User: What is the target, and where does the binder sit?

Reply: The target is the ribonuclease VapC from Verrucomicrobiota. The site mainly combines a helix near its N-terminus with a loop near its C-terminus.

User: Here is the target: MVLIDTSAWIEFFRRDGDPAVKLAMQALIEALEATLCGPVEMEFLGGALPHERRRIQSRFDILPYLSNDQKIWRQAATHYATLRSQGITVPWNDVLVATLALHHNYRTYAVDRHFEIMATHLGLRLYTPGYNGAFEPES

And the starting 75-residue minibinder: MSEEEEAEFFIEDRQSMIKVANEELDEIEEDLKAGTLSDEEEDRAYITEARLKNLVANLTAEIEFVERKRAARKQ

Predicted structure:
Amino acid sequence: MVLIDTSAWIEFFRRDGDPAVKLAMQALIEALEATLCGPVEMEFLGGALPHERRRIQSRFDILPYLSNDQKIWRQAATHYATLRSQGITVPWNDVLVATLALHHNYRTYAVDRHFEIMATHLGLRLYTPGYNGAFEPES
Amino acid sequence: MSEEEEAEFFIEDRQSMIKVANEELDEIEEDLKAGTLSDEEEDRAYITEARLKNLVANLTAEIEFVERKRAARKQ
């Protein structure tokens, strides 16, 4: 299972989005490995044009969904504090996405550098698309 | 905006994904022929190859469906 960040959804739906990202997203969705969460849904749907929302909702309705509770918010606060103690500032919504992935032991697919930073500092595991990345050892 | 423009966009989108998938399939075939992969890497390469071929087939079918709808509208 892979938790999909807003940055990958943007590329997937964009007219001029990266075809490699589109292919990776298509593969994850068809394999039933793509997972949605509240912070991503709010950010992406909330930013969508009115005429696009129904199409986006149709894609989202079939996905497994990770919900937040108070425990997740508290874990996110701990991760946020850890990053800040090291002089690292990551948007709190990205920290929340990473916290959900860490809690559920999921990889995260994102095209945002903040997730590479969180991989280094929090042990977040990333999904790397394509032939050369899809089979990276999980050690 | 128009139904015809949406169909063209949908098809172009899928065609660009198929192009990427075929490029990756070519890389996999080259590696398998070279004989440089470990047993584990080879197993993963075959799994990826099967997955990509299935994606190409599904994307192709989606294009064909839209093309049939376009043809029916011009009747």
């Amino acid at each position: 299972m892979v938790l999909i960040d807003t940055s990958a959804w943007i590329e997937f739906f964009r007219r001029d989005g990266d075809p490699a990202v589109k292919l990776a997203m298509q593969a994850l969705i068809e394999a039933l490995e793509a997972t949605l969460c509240g912070p991503v849904e709010m950010e992406f749907l909330g930013g969508a044009l009115p005429h696009e929302r129904r199409r986006i909702q149709s894609r989202f309705d079939i996905l497994p969904y990770l919900s937040n509770d108070q425990k997740i918010w508290r874990q996110a606060a701990t991760h946020y504090a850890t990053l800040r103690s090291q002089g690292i500032t990551v948007p709190w919504n990205d920290v929340l996405v990473a916290t959900l992935a860490l809690h559920h032991n999921y990889r995260t697919y994102a095209v945002d550098r903040h997730f590479e930073i969180m991989a280094t500092h929090l042990g977040l595991r990333l999904y790397t698309p394509g032939y050369n990345g899809a089979f990276e050892p999980e050690s | 905006m128009s139904e015809e423009e949406e169909a063209e966009f949908f098809i172009e989108d899928r065609q660009s994904m198929i192009k990427v998938a075929n490029e990756e399939l070519d890389e996999i075939e080259e590696d398998l022929k070279a004989g440089t992969l470990s047993d584990e890497e080879e197993d993963r390469a075959y799994i990826t190859e099967a997955r990509l071929k299935n994606l190409v087939a599904n994307l192709t079918a989606e294009i064909e469906f839209v093309e049939r709808k376009r043809a029916a509208r011009k009747q």

How do they meet?

Reply: The binder's first helix lies against target Pro19, Lys22 and Leu23 and reaches Tyr131 in the loop. Its second helix meets target Gln26, Ala27, Glu30 and Phe135. All structures here are computed, and each effect comes from comparing predicted interfaces, not from measurements.

User: What happens on changing binder methionine 17 to tyrosine and threonine 48 to arginine?

Reply: Predicted affinity falls sharply. Met17 rests against target Lys22 and Leu23, while Thr48 grazes target Tyr131. The mutant cannot be placed reliably, and neither change can be singled out.

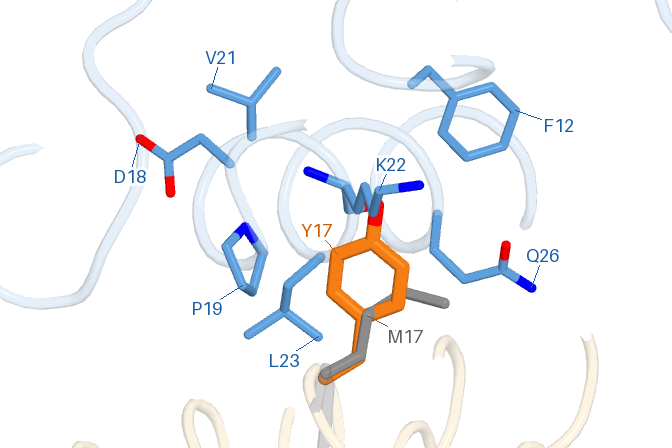
Methionine 17 to tyrosine, overlaid on the earlier pose, with the old side chain gray, the new orange, and target residues including Lys22 and Leu23 blue. Here and below, any dashes link polar atoms that lie close in one sampled model; a bond that most other predictions lack is treated as absent in the text.

User: And aspartate 13 to threonine with leucine 55 to isoleucine?

Reply: This is expected to be a much weaker binder than the start. Threonine cannot keep Asp13's salt bridge to target Lys22, and isoleucine reshapes a side chain facing target Gln26, Ala27 and Glu30. The new contacts are uncertain.

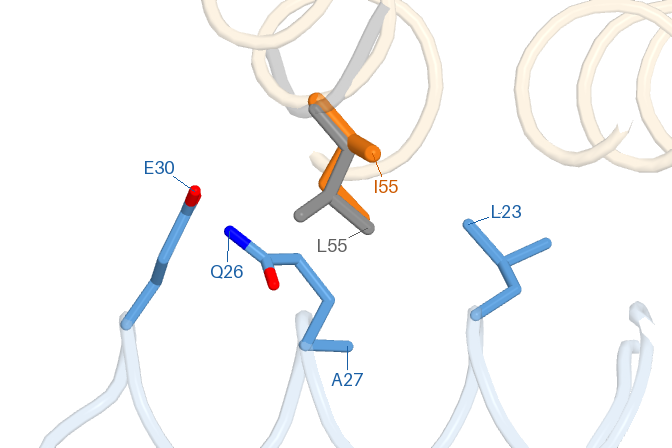
Leucine 55 to isoleucine, overlaid on the earlier pose beside target Gln26, Ala27 and Glu30.

User: What about alanine 21 to valine and leucine 59 to isoleucine?

Reply: The pair is predicted to be strongly deleterious. Ala21 touches target Leu23, and Leu59 touches target Gln26. Both replacements branch near the backbone, which may suit these helices poorly, but no dependable pose emerges.

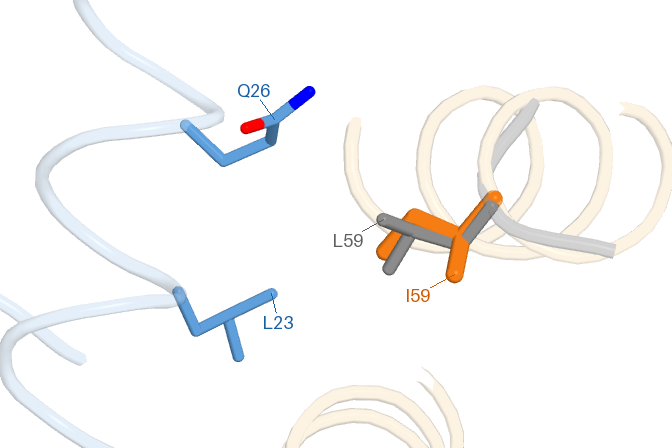
Leucine 59 to isoleucine, overlaid on the earlier pose beside target Leu23 and Gln26.

User: Aspartate 13 to tyrosine with arginine 51 to histidine?

Reply: Predicted affinity falls steeply. The original residues form salt bridges with target Lys22 and Glu33 respectively. Losing the bridge to Lys22 may matter, though the changes come together and the mutant's placement is unresolved.

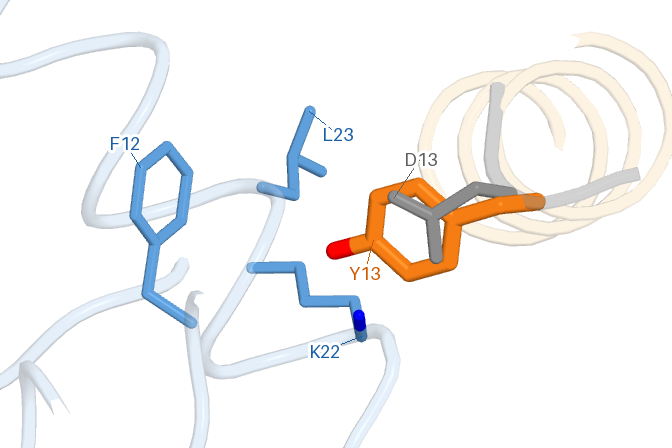
Aspartate 13 to tyrosine, overlaid on the earlier pose near target Phe12 and Lys22.

User: Leucine 37 to isoleucine with arginine 44 to leucine?

Reply: These are predicted to be neutral, so the start remains the current lead. Position 37 still only brushes target Tyr131. Position 44 trades packing and a backbone hydrogen bond at target Phe135 for contact with Ala134, while binder Leu52 picks up Phe135, perhaps compensating.

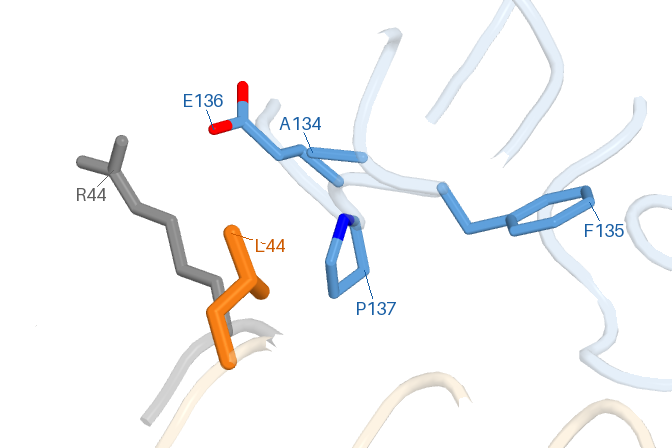
Arginine 44 to leucine beside target Ala134 and Phe135.

User: How do valine 20 to alanine and aspartate 31 to arginine fare?

Reply: A far weaker binder is expected. The smaller Ala20 keeps target Pro19 and Leu23 but no longer reaches the target's own Ala20. Arg31 still lies against target Tyr131 but lacks the aspartate's hydrogen bond to it. Either loss could contribute.

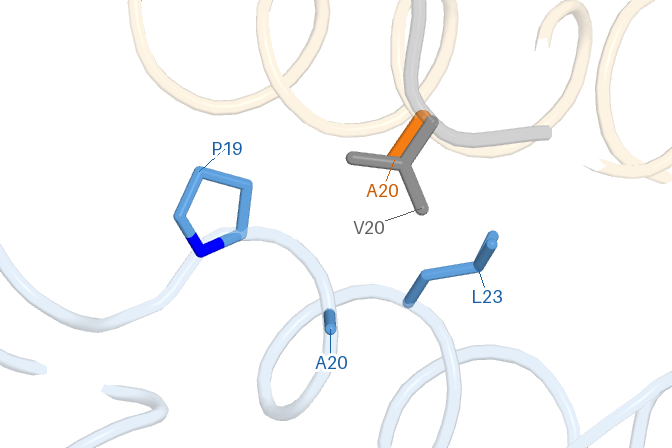
Valine 20 to alanine beside target Pro19, Ala20 and Leu23.

User: What about threonine 48 to tyrosine and asparagine 54 to arginine?

Reply: Predicted affinity rises, and this mutant becomes the current lead. Where threonine hardly reaches target Tyr131, the aromatic ring lies against Gly130, Tyr131 and Ala134. Position 54 has no lasting contact either way, so covering the loop is a plausible explanation, although the changes are not separated.

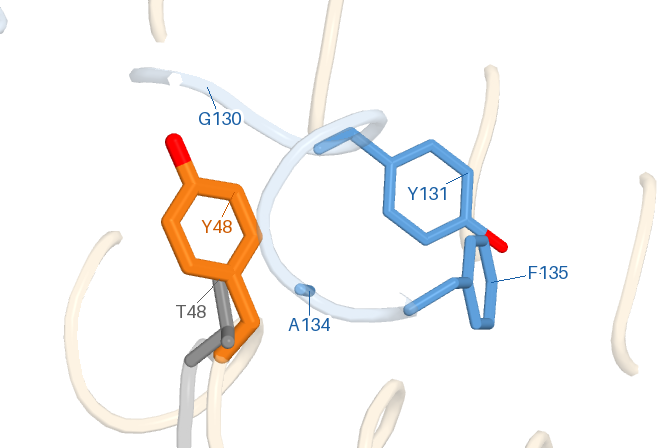
Threonine 48 to tyrosine beside target Gly130, Tyr131 and Ala134.

User: On that lead, valine 20 to tyrosine with arginine 44 to lysine?

Reply: The combination is predicted to be deleterious. Tyr20 keeps target Ala20 and Leu23 but loses Pro19, as does binder Ser16, suggesting the ring fits poorly. Lys44 retains target Phe135, without the arginine's contact with Ala134 or its hydrogen bonds to the Phe135 and Glu136 backbone.

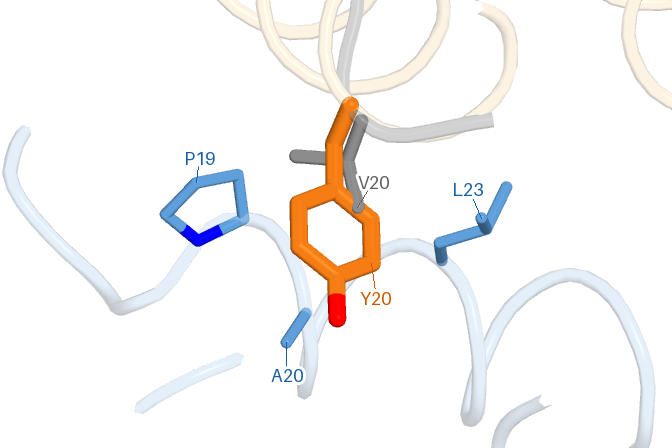
Valine 20 to tyrosine beside target Pro19, Ala20 and Leu23.

User: Alanine 21 to tyrosine with arginine 44 to isoleucine?

Reply: There is a large fall in predicted affinity. Tyrosine may be too bulky where Ala21 meets target Leu23, and isoleucine's side chain cannot hydrogen bond to the loop as Arg44 does. With no trustworthy pose, both explanations are tentative.

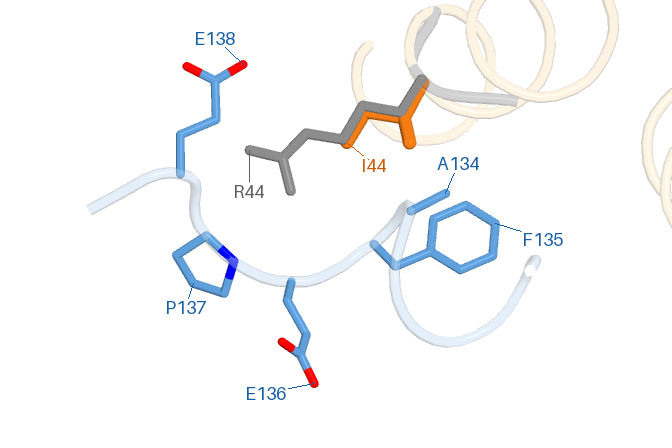
Arginine 44 to isoleucine, overlaid on the earlier pose near target Ala134, Phe135 and Glu136.

User: And tyrosine 48 to glutamate with leucine 59 to glycine?

Reply: This mutant is expected to be a weaker binder. Glu48 touches only target Ala134, giving up Gly130 and Tyr131. Glycine leaves no side chain to meet target Gln26 and may loosen the helix. Binder Val20 also loses target Ala20.

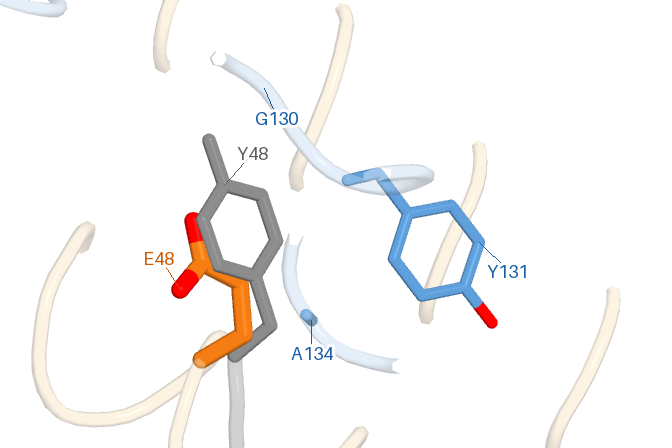
Tyrosine 48 to glutamate beside target Gly130, Tyr131 and Ala134.

User: What do arginine 14 to glutamate and glutamate 62 to glutamine do?

Reply: Predicted affinity is about unchanged, and neither is kept. The originals sit near like charges, target Arg59 and Glu30 respectively. Those pairings disappear, but Glu14 finds no steady partner and Gln62 only grazes target Gln26, while binder Met1 gains target Arg15. The repulsions may cost little.

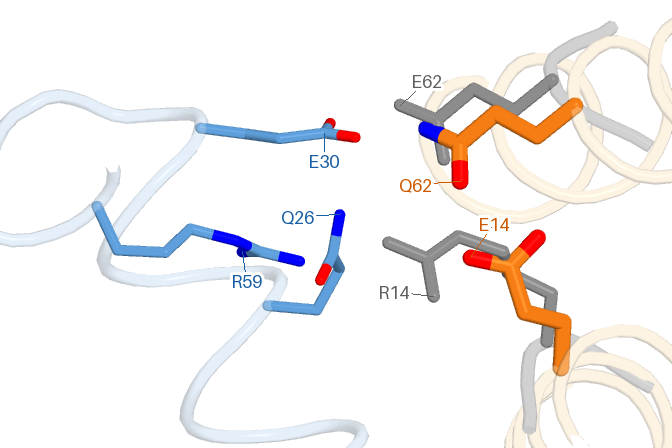
Glutamate 62 to glutamine and arginine 14 to glutamate, with target Gln26, Glu30 and Arg59.

User: Arginine 51 to histidine with leucine 55 to valine?

Reply: This is expected to be a stronger binder, and both changes join the current lead. His51 gives up the salt bridge to target Glu33, but sits against Ala27, Glu30 and Ala31 and hydrogen bonds to the Ala27 backbone. Val55 touches only target Ala27, where leucine also reaches Leu23, Gln26 and Glu30.

Contacts shift at the loop too. Binder Leu37 and Ala45 gain target Tyr131 as binder Glu27 loses it, binder Glu41 leaves target Phe135, and binder Glu40 approaches target Glu138. The shorter pair may let the helix settle differently. Histidine 51 also appears in the much poorer mutant with Tyr13, so it does not guarantee a gain.

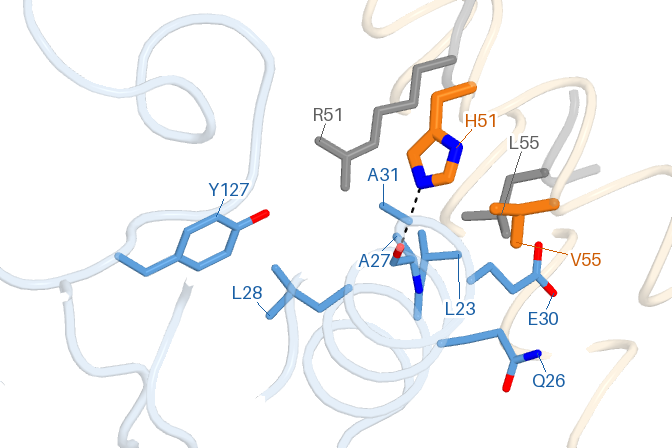
Leucine 55 to valine and arginine 51 to histidine beside target Ala27, Glu30 and Ala31.

User: Methionine 1 to tyrosine with aspartate 13 to tryptophan?

Reply: Predicted affinity falls. Trp13 touches target Phe12 and Lys22 and hydrogen bonds to the Phe12 backbone, but that apparently does not make up for the salt bridge to Lys22. Position 1 loses its faint contact with target Arg15, binder Met17 gains target Gln26, and binder Asn58 stops packing against target Glu30.

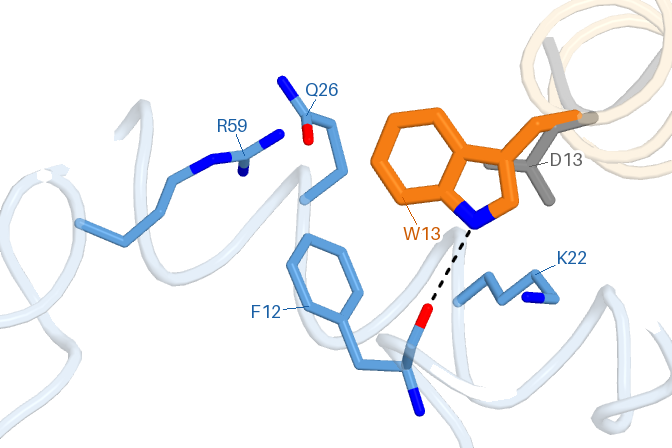
Aspartate 13 to tryptophan beside target Phe12 and Lys22.

User: How about leucine 25 to isoleucine and arginine 70 to leucine?

Reply: They are predicted to be neutral and are not carried forward. Neither position makes a lasting contact with the target, before or after.

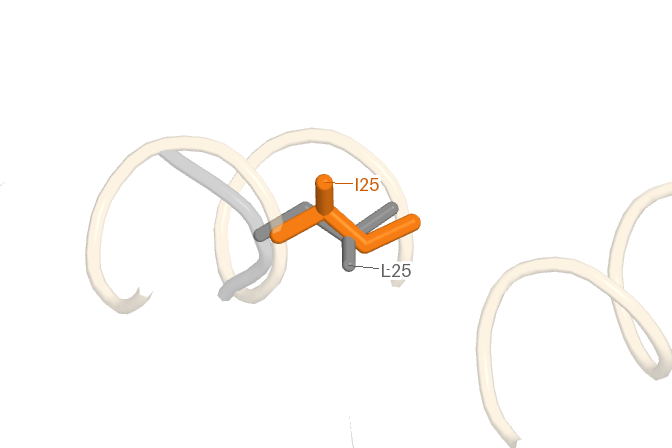
Leucine 25 to isoleucine, with no target residue near enough to show.

User: Glutamate 40 to lysine with arginine 44 to methionine?

Reply: A weaker binder is expected. Lys40 removes the like-charge pairing with target Glu138, but also the contact. Met44 keeps target Phe135 without the hydrogen bond to the Glu136 backbone. Binder Ile47 loses Phe135 and Tyr48 loses its hydrogen bond to target Gly130, suggesting a looser hold on the loop.

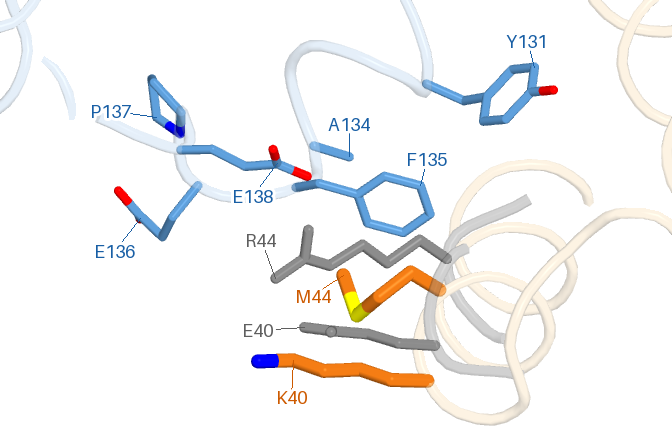
Arginine 44 to methionine and glutamate 40 to lysine beside target Phe135, Glu136 and Glu138.

User: And arginine 14 to tyrosine with glutamate 40 to glycine?

Reply: Together they are predicted to be deleterious. Both like-charge pairings go, yet Tyr14 only skims target Arg59 and Gly40 leaves target Glu138. Binder Leu37 loses target Tyr131 and His51 loses target Glu30, so lost packing may outweigh any relief of repulsion.

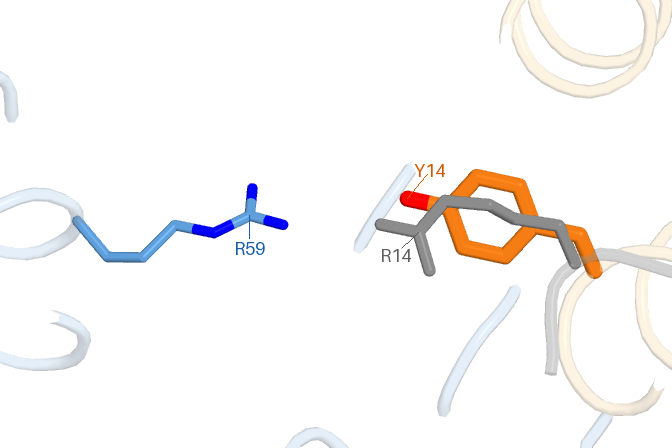
Arginine 14 to tyrosine near target Arg59.

User: Glutamate 41 to lysine with tyrosine 48 to leucine?

Reply: Predicted affinity falls. Tyr48 spans target Gly130, Tyr131, Ala134 and Phe135 and hydrogen bonds to the Gly130 backbone, whereas leucine keeps only Tyr131. Position 41 loses just glancing contacts with target Tyr131 and Asn132, making the missing ring the likelier cause, though other contacts also shift.

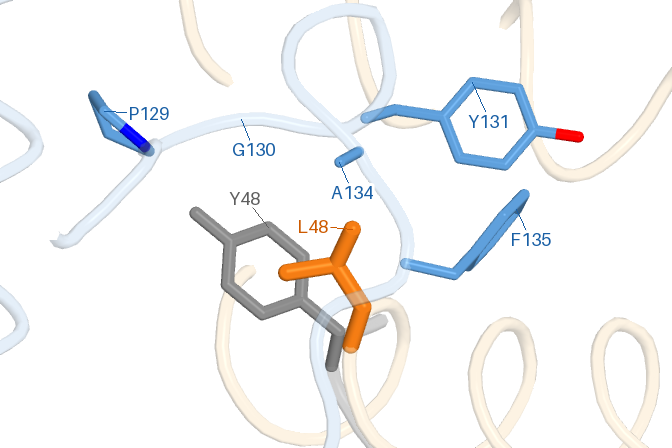
Tyrosine 48 to leucine beside target Gly130, Tyr131, Ala134 and Phe135.

User: What about isoleucine 28 to valine and valine 55 to glutamine?

Reply: This is expected to be a much weaker binder. Position 28 still meets target Tyr131. Gln55 trades target Ala27 for hydrogen bonds to Gln26 and the Leu23 backbone, while binder His51 loses its bond to Ala27. The longer polar side chain may disturb how the helix sits.

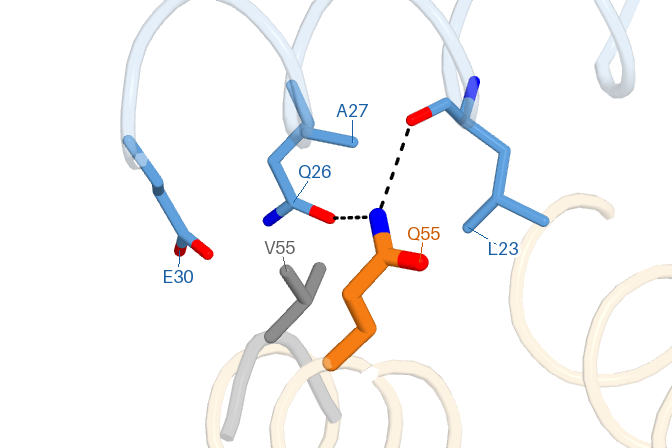
Valine 55 to glutamine beside target Leu23, Gln26 and Ala27.

User: Serine 16 to valine with valine 55 to alanine?

Reply: The pair is predicted to be strongly deleterious. Position 16 still touches target Pro19, but binder Val20 loses both Pro19 and target Ala20. Ala55 no longer reaches target Ala27. Crowding on one helix and a gap on the other could both contribute.

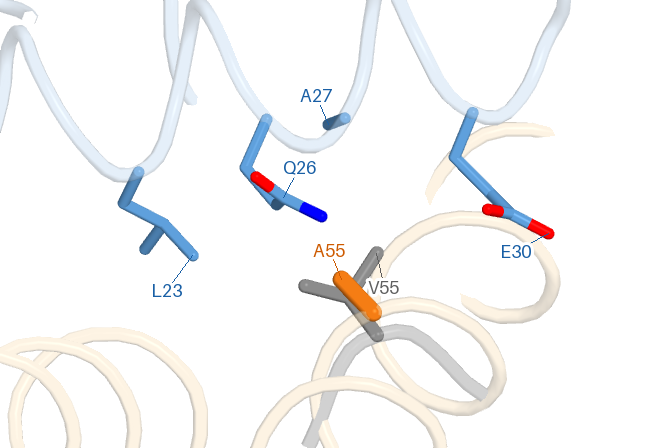
Valine 55 to alanine near target Leu23, Gln26, Ala27 and Glu30.

User: Which design comes out best overall?

Reply: It is the current lead, with threonine 48 to tyrosine, arginine 51 to histidine, asparagine 54 to arginine and leucine 55 to valine. It is expected to be a far stronger binder than the start, and its interface is confidently predicted.

Its sequence is: MSEEEEAEFFIEDRQSMIKVANEELDEIEEDLKAGTLSDEEEDRAYIYEAHLKRVVANLTAEIEFVERKRAARKQ

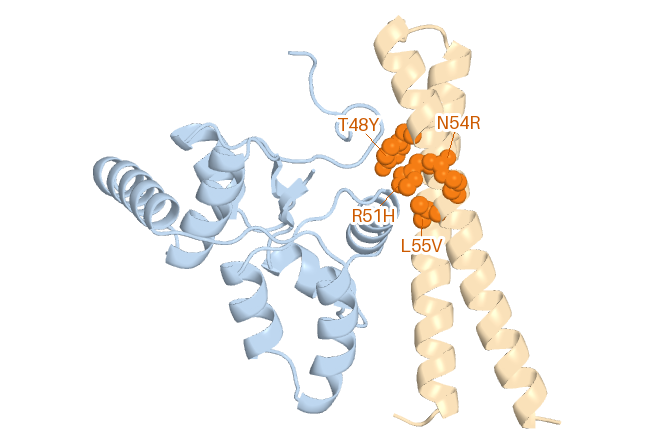
The whole final complex, with the target pale blue, the binder pale orange and the side chains that differ from the start as orange spheres.

User: What does this target want from a binder?

Reply: At the target's loop, the predictions favor a broad aromatic side chain, Tyr48, with binder Ile28 and a hydrogen-bonding Asp31 against target Tyr131. Binder Arg44 bonds to the loop's backbone, although a mutant with leucine there is neutral in the starting design.

Along the target's helix, they favor an acidic Asp13 opposite target Lys22, and nonpolar Met17, Val20 and Ala21 around target Leu23. Against target Ala27, they prefer His51 paired with a compact Val55.

They disfavor bulky rings at binder positions 13, 17, 20 and 21, alanine at 20 or 55, glutamine at 55, and glutamate or leucine at 48. Removing like-charge pairings brings no predicted gain. Since the changes come in pairs, each single-position preference remains an inference.